# Substitutions in a nanobody against sugar fermentation stimulation protein B

Target, sugar fermentation stimulation protein B from Gammaproteobacteria: MSDVNSKGSQKKGQLSSTEKNWHRADIIAAIRKQGTTLSELSRQAGLHQRTLYNVLERPWSKAEKIVSDCIGVPVEEIWPERYKSQLMKEK

Starting nanobody (VHH), numbered sequentially along the chain: EVQLVESGGRLVRTGGSLRLSCAASGFTSSLKAMGWFRQAPGKEREVVAAINTKYGGTTHASFVKGRFTISRDNAKNTVYLQMNSLKPEDTAVYYCAATRTLIFSLLEVIDYWGQGTQVTVSS

In silico complex, binder last:
Amino acid sequence: MSDVNSKGSQKKGQLSSTEKNWHRADIIAAIRKQGTTLSELSRQAGLHQRTLYNVLERPWSKAEKIVSDCIGVPVEEIWPERYKSQLMKEK
Amino acid sequence: EVQLVESGGRLVRTGGSLRLSCAASGFTSSLKAMGWFRQAPGKEREVVAAINTKYGGTTHASFVKGRFTISRDNAKNTVYLQMNSLKPEDTAVYYCAATRTLIFSLLEVIDYWGQGTQVTVSS
């Protein structure tokens, strides 16, 4: 559901632009809106409490799935720049 | 303390559809995520789809490509997996699973498992 607003330029689309990764602040906020934190998710996954923060800096498929589970948004939508080649291989 | 009971698995032809159900009972207020894994013979159990029991957010494995949809009936503590456009590769035992955390895609964090229901897709 992100759709519109803009006006101008890019007309459209509904599920339009998922070309850019979410900003790390938006990811952290989305996790907090679910009532938890990255540190808590890290511990629940059996990792050191700061380990999961690495997902904000670099690709790491296990951690990406943990965040996706928490927020309820597919990893390719949160980090489209990390999944470009996988999307292209979709056959 | 929480029991998960699946139903709906059966033999169907390629291209067919099937709906799996999983009813949760017991101390279900502790659950934060529910969903489905599957295990084909000789393969590891893999996540298929999950739903957040509070906010309803869903995730689906990439291999389903829009063919499967998870949903939940809050009043019944029941989660469904609608499976369309079935392929022989979808043949597996499908397990309902639930967690007391928001993490679902990792086998080792699953708190409760159902007994499994067999789905067989014939050519």

All structures and binding outcomes described here were predicted by computation, and none was measured in an assay.

## Y55R

Y55R, in CDR2, was a predicted gain for binding. The tyrosine had rested against target Q34. Arginine kept that contact and added a hydrogen bond to the backbone of target K33, suggesting that its long, flexible side chain brought a donor within reach of the main chain. This variant became the working design.

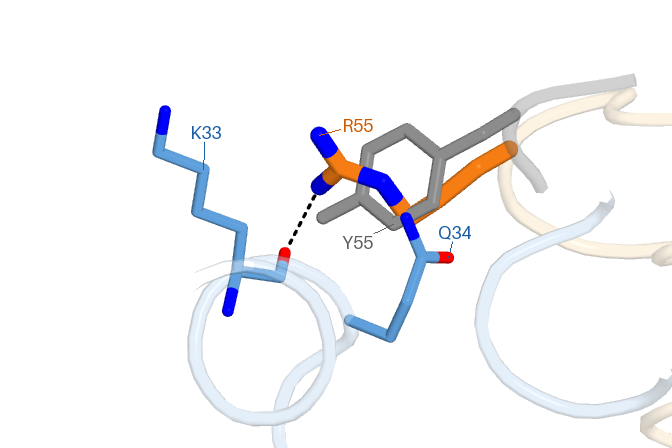
Y55R beside target K33 and Q34, with the old side chain in gray, the new one in orange and target residues in blue. These views use one predicted model apiece and draw its polar contacts as dashes; some don't hold up in repeat predictions, and the text doesn't count them.

## R55Q/T101I/L102Y/V109A

R55Q/T101I/L102Y/V109A was predicted to strongly disfavor complex formation. It replaced the arginine bonded to target K33, along with three CDR3 residues: T101 against target Q44, L102 against target C70, and V109 at the fringe of target Q44 and A45. No reliable binding geometry emerged, and the loss could not be assigned to one substitution.

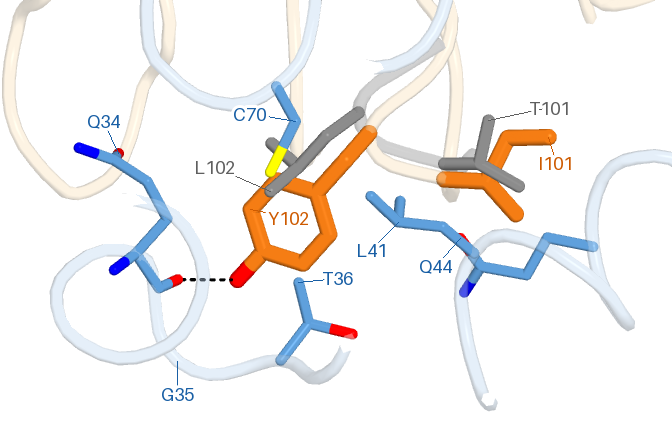
L102Y and T101I with target Q34, T36, Q44 and C70.

## N52D/T58I/L102I/F104M

In simulations of the complex, N52D/T58I/L102I/F104M was predicted to bind far less favorably than the working design. Previously, binder N52 had hydrogen-bonded to target Q34, T58 had grazed target G72, L102 had met target C70, and the F104 backbone had bonded to target D69. Aspartate lacks asparagine's side-chain donor, and isoleucine branches closer to the backbone than leucine. Either might have mattered, but the variant's placement was uncertain.

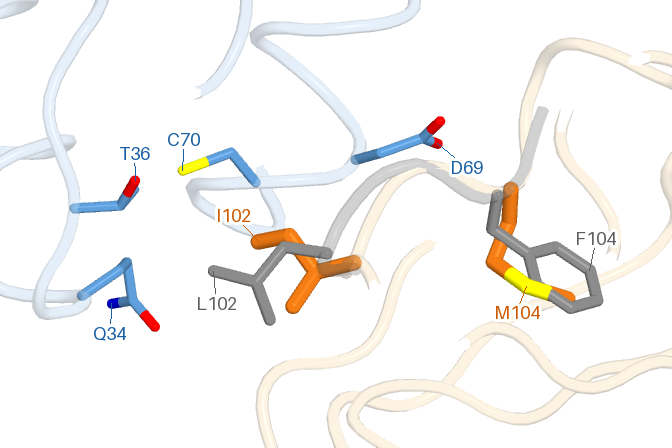
L102I and F104M overlaid on the earlier design's pose, with target Q34, T36, D69 and C70.

## T59Y

Against the target, T59Y was predicted to perform far worse than the working design. This CDR2 threonine had lain against G72 in a target loop. Because glycine lets a partner approach the main chain closely, there may have been too little room for an aromatic ring, although no dependable structure was available to confirm a clash.

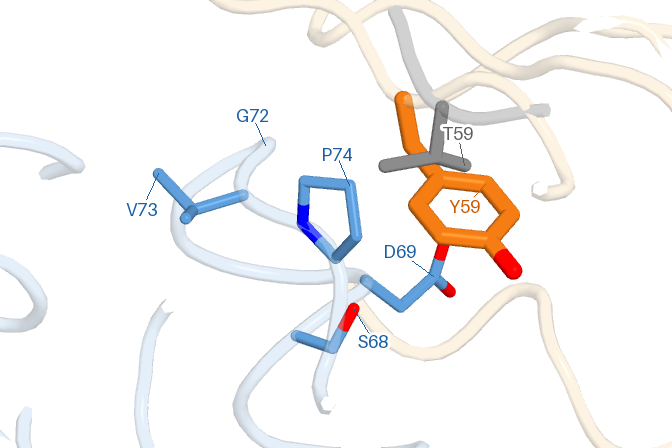
T59Y with target S68, D69, G72, V73 and P74.

## R55H/T58Y/S105D/E108N

The main predicted effect of R55H/T58Y/S105D/E108N was a much weaker interaction with the target. In the working design, binder S105 hydrogen-bonded to target D69 and binder E108 formed a salt bridge with target K62. The substitutions would have set one carboxylate beside another and removed the charge pair, while also shortening the residue reaching target K33 and enlarging the one near target G72. These explanations remained inferences, as the complex was not modelled reliably.

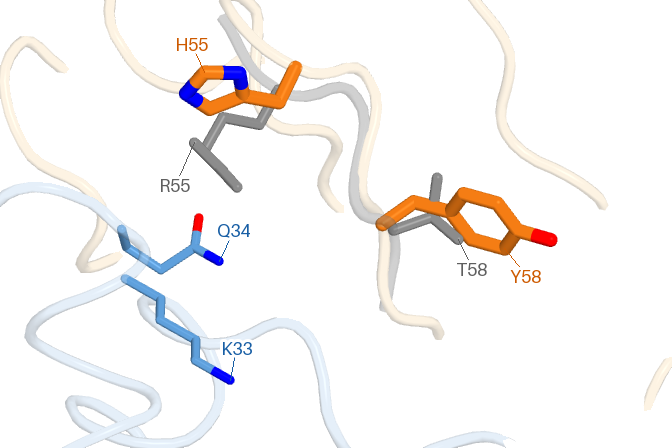
R55H and T58Y overlaid on the earlier design's pose, with target K33 and Q34.

## R55K/T101I/L102F/S105A

With R55K/T101I/L102F/S105A in place, predicted binding was far weaker than for the working design. Lysine preserved the charge near target K33 and Q34, but alanine removed the hydroxyl that had bonded to target D69. The side chains facing target Q44 and C70 both grew. The variant had no well-defined binding mode, and the four effects could not be separated.

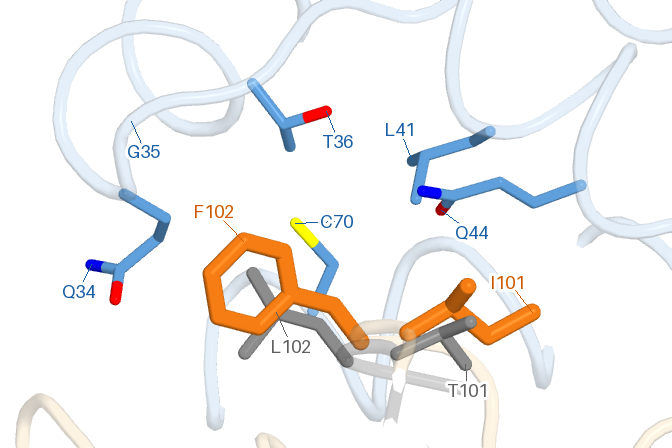
L102F and T101I with target Q34, T36, L41, Q44 and C70.

## I103F

I103F was a large predicted loss for binding. This CDR3 isoleucine had nestled among target L41, Q44, A45 and I66, a mostly nonpolar patch formed by helices. Phenylalanine is also hydrophobic, so its larger, flat ring was the probable difficulty. Its own contacts could not be established.

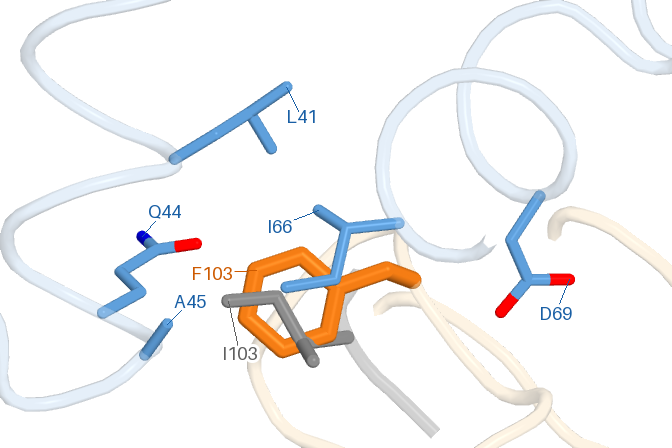
I103F with target L41, Q44, A45, I66 and D69.

## L102R

L102R was expected to disfavor complex formation severely. Leucine had offered a compact nonpolar surface to target C70. Arginine would have brought a longer chain and a charge that is costly to shield from water, which may explain why no convincing bound arrangement was found.

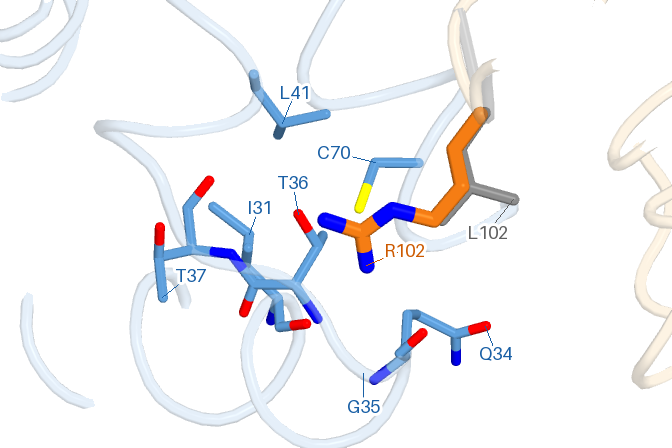
L102R overlaid on the earlier design's pose, with target residues including I31, Q34, T36, L41 and C70.

## T101S

In simulations with the target, T101S was computed to bind far less favorably than the working design. Threonine had leaned on target Q44, and serine retained its hydroxyl while lacking its methyl group. Nonpolar bulk or β-branching therefore seemed useful here. The variant could not be placed reliably, and the original contact did not readily explain so large a loss.

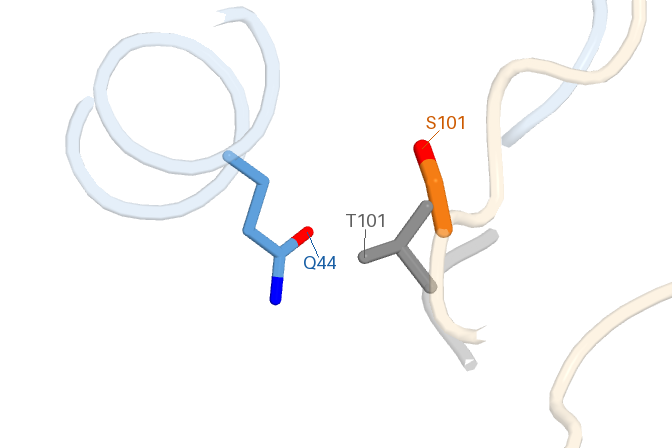
T101S overlaid on the earlier design's pose, with target Q44.

## T58N

Against the target, T58N was computed to perform better than the working design. This CDR2 threonine had only brushed target G72, and asparagine made no persistent target contact, so the contacts did not explain the gain. The working design now carried Y55R/T58N.

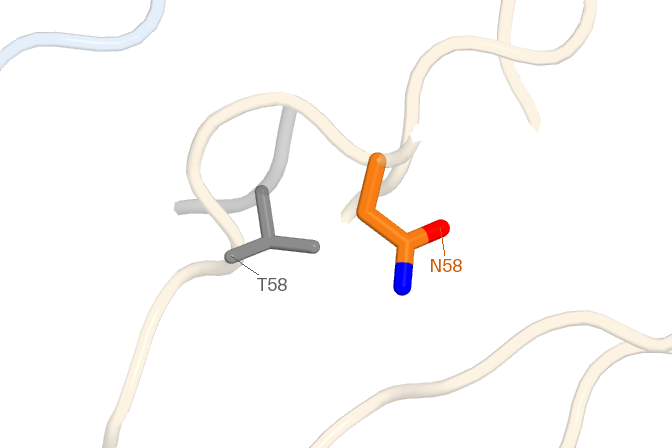
T58N with the old binder overlaid on the new pose and no target residue close enough to be drawn.

## N52R

The predicted effect of N52R was to weaken the interaction with the target. In the current working design, this CDR2 asparagine made only marginal contact with target Q34. Arginine hydrogen-bonded to target Q34 and to the backbones of target D69 and C70, and also lay against C70. The added contacts did not account for the loss, though desolvating and ordering a long charged side chain can offset new bonds. N52 was retained.

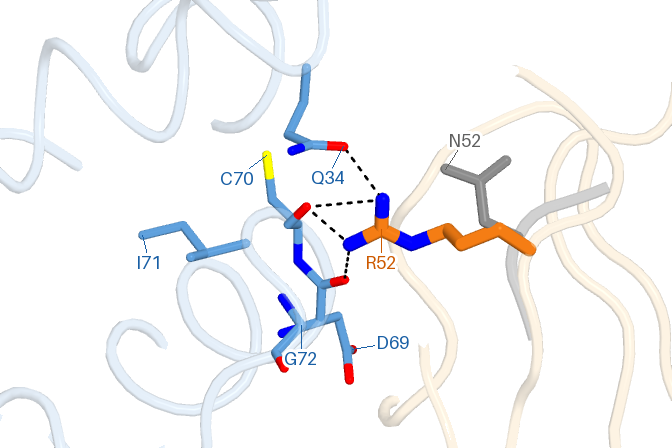
N52R with target Q34, D69, C70, I71 and G72.

## T53L/T101I/L106Q/V109A

With T53L/T101I/L106Q/V109A in place, computed binding was much weaker than for the working design. Binder L106 had rested on target K62 and I66, where a polar amide would plausibly suit the hydrocarbon surfaces less well. Binder T101 had contacted target Q44, V109 had been peripheral, and T53 had lacked a stable target contact. The new geometry was uncertain, and no single cause was isolated.

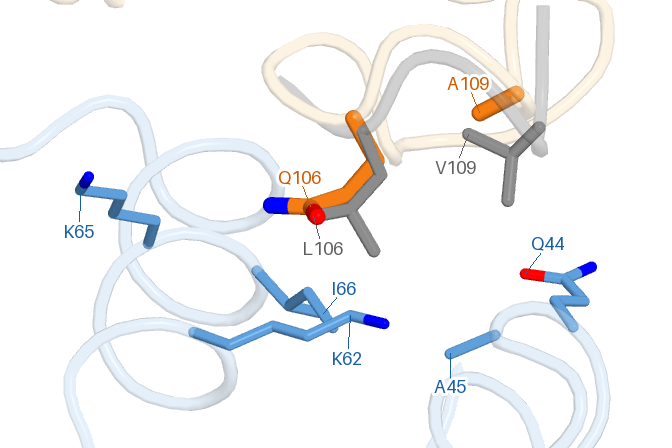
L106Q and V109A with target Q44, A45, K62, K65 and I66.

## R55K/T101I/S105A/L106Q

R55K/T101I/S105A/L106Q was a major predicted loss for binding. Besides altering the residues facing target K33, Q34 and Q44, it removed both the serine hydroxyl bonded to target D69 and the leucine beside target K62 and I66. Losing adjacent polar and nonpolar contacts may have loosened CDR3, but the model was too uncertain to show this.

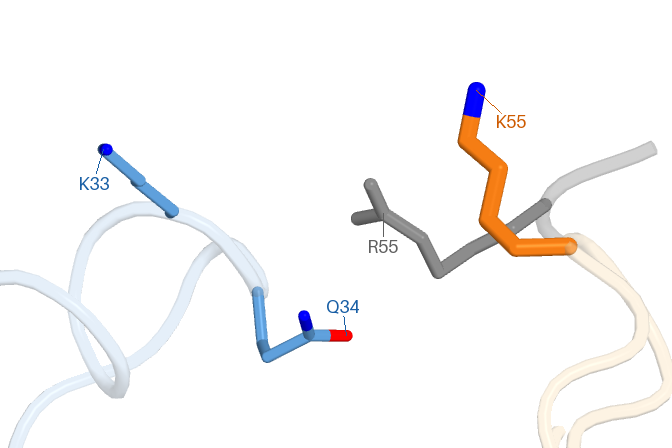
R55K overlaid on the earlier design's pose, with target K33 and Q34.

## A33I

A33I was predicted to leave complex formation essentially unaffected. The CDR1 alanine had made no lasting target contact, whereas isoleucine reached target D69. Binder L102 also gained contact with target T36 and a main-chain hydrogen bond to the backbone of target C70. These additions brought no clear benefit, and the working design was unchanged.

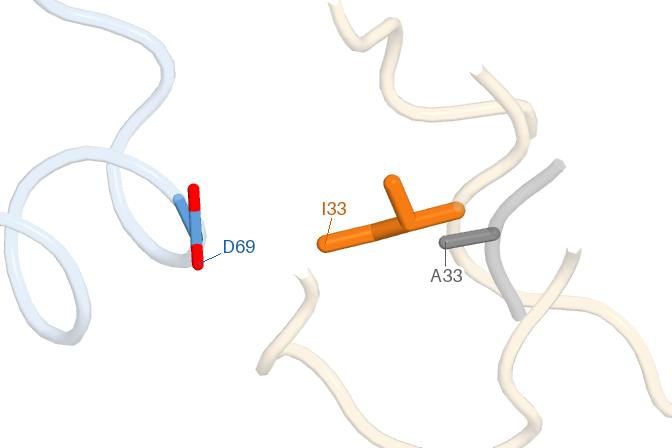
A33I with target D69.

## R55F

In simulations, R55F was predicted to bind less favorably than the working design. Phenylalanine still lay against target Q34 but could not donate the hydrogen bond to the target K33 backbone. Both aromatic residues examined in isolation here, tyrosine and phenylalanine, lacked that bond and fared worse than arginine, consistent with a benefit from the bond or the positive charge. R55 was retained.

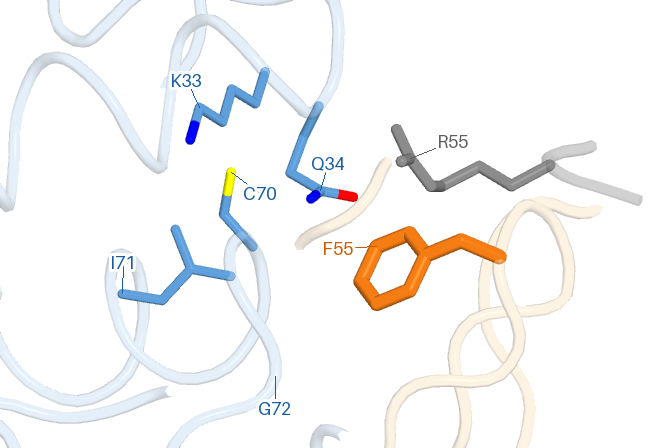
R55F with target K33, Q34, C70, I71 and G72.

## A33I/N52R/N58T/T101I

Against the target, A33I/N52R/N58T/T101I was predicted to perform better than the working design. Binder I33 gained contact with target D69. R52 replaced a marginal contact with target Q34 by a hydrogen bond, and it both touched target I71 and bonded to its backbone. Binder I101 kept the contact with target Q44, and the restored T58 grazed target G72. Elsewhere, binder L102 gained a backbone-to-backbone bond with target C70, while R55 no longer rested on target Q34 and E108 lost its salt bridge to target K62.

Individually, A33I had been neutral and N52R unfavorable, and N58T reversed an earlier gain. R52 now engaged the target backbone at I71 instead of D69 and C70, so its neighbors may have allowed a better fit. T101I might also have contributed, but it was never examined alone. All four substitutions entered the working design.

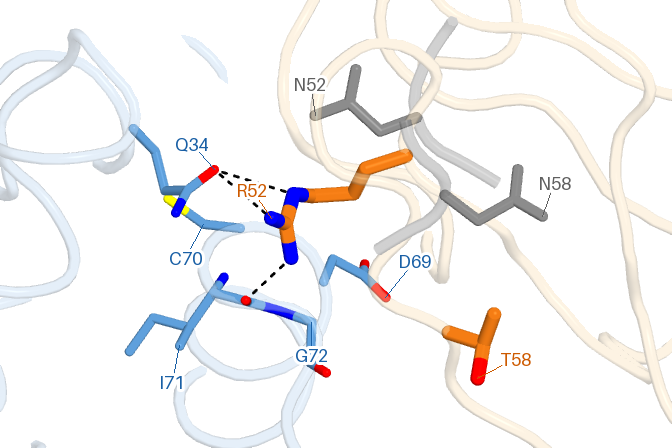
N52R and N58T with target Q34, D69, C70, I71 and G72.

## F104R

The chief predicted consequence of F104R was a greatly weakened interaction. This CDR3 phenylalanine had bonded to target D69 through its backbone, which arginine could in principle also do, so that contact did not explain the result. The ring may have supported the loop's conformation, but no trustworthy complex was obtained to test the idea.

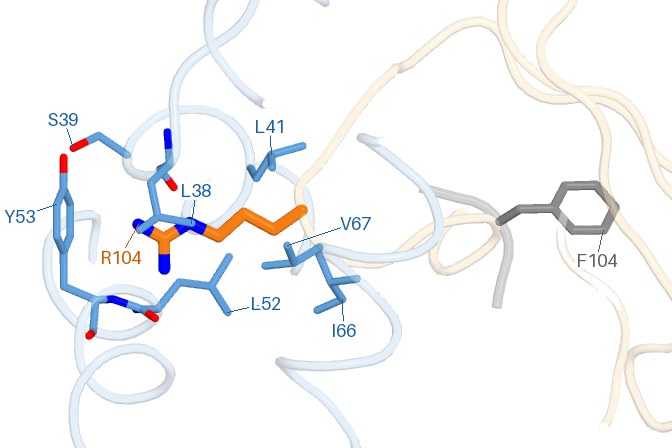
F104R overlaid on the earlier design's pose, with target residues including L38, L41, L52, Y53 and I66.

## I33V/R52Q/G57A/L106D

With I33V/R52Q/G57A/L106D in place, modelled binding was far weaker than for the working design. The variant shortened the side chains reaching target D69, Q34 and I71 and added a methyl group near target G72. It also replaced the leucine against target A45, K62 and I66 with a carboxylate, probably a poor match for that largely nonpolar surface despite the nearby lysine. Its orientation was unresolved, as was each substitution's share of the loss.

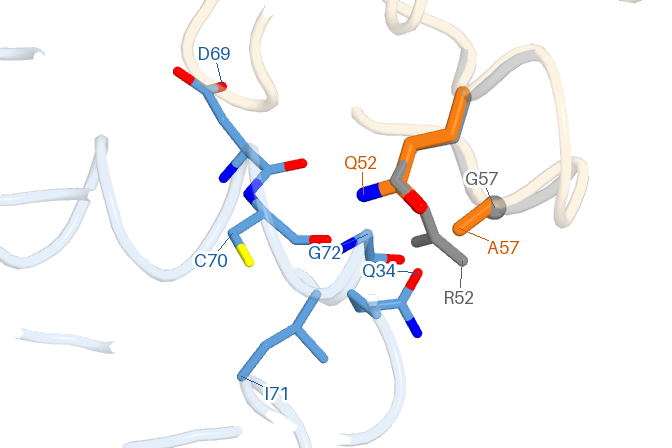
R52Q and G57A overlaid on the earlier design's pose, with target Q34, D69, C70, I71 and G72.

## I33Q/R52Q/L102Y/S105A

I33Q/R52Q/L102Y/S105A was a large computed loss for binding. Binder Q33 exchanged packing against target D69 for a bond to its backbone. Q52 bonded to the target C70 backbone but lost arginine's contacts with target Q34 and I71. Y102 kept leucine's contacts, reached target T36 and bonded to the target Q34 backbone. A105 retained its main-chain bond to target D69 but lost the side-chain bond and the contact with target K65. The new polar contacts apparently did not compensate for what was removed, although no substitution could be singled out.

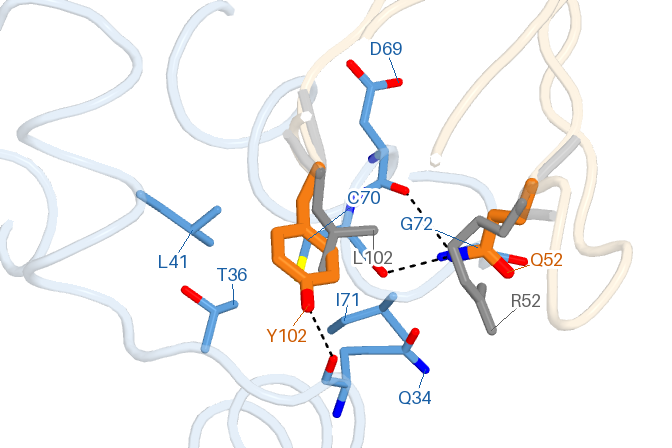
L102Y and R52Q with target residues including Q34, T36, D69, C70 and I71.

## Final design: A33I/N52R/Y55R/T101I

The best design overall came from the A33I/N52R/N58T/T101I variant, which retained Y55R and returned position 58 to threonine. It was predicted to bind far better than the starting nanobody, and its interface was modelled with confidence.

Final sequence: EVQLVESGGRLVRTGGSLRLSCAASGFTSSLKIMGWFRQAPGKEREVVAAIRTKRGGTTHASFVKGRFTISRDNAKNTVYLQMNSLKPEDTAVYYCAATRILIFSLLEVIDYWGQGTQVTVSS

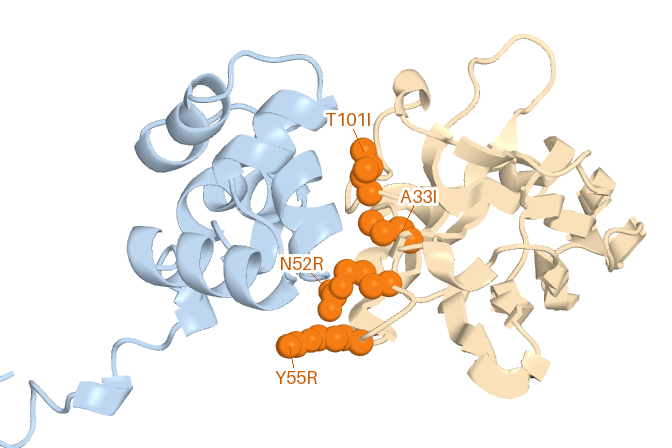
The whole final complex, with the target in pale blue, the binder in pale orange and side chains that differ from the start as orange spheres.

The predictions favored a CDR3 with branched aliphatic side chains against the target's helices. Binder I101 met target Q44, L102 met target Q34 and C70, I103 sat among target L41, Q44, A45 and I66, and L106 covered target A45, K62 and I66. Within this stretch, the F104 backbone and both the backbone and hydroxyl of S105 bonded to target D69, suggesting a preference for a small hydrogen-bond donor at binder position 105.

Outside CDR3, the predictions favored compact T59 against target G72 and arginine over an aromatic residue at binder position 55, although R55 was not a principal contact in the final complex. Binder I33 against target D69 and R52 against target Q34 and I71 were favored only as part of a combination.

The clearest substitutions to avoid were those disfavored alone and never recovered: aromatic rings at binder positions 55, 59 and 103, arginine at 102 or 104, and serine at 101. Replacing S105 or making position 106 polar also accompanied large predicted losses, though always alongside other changes. Overall, the predictions favored preserving the shape and chemistry of the CDR3 core and judging surrounding substitutions together, since added contacts alone did not ensure better predicted binding.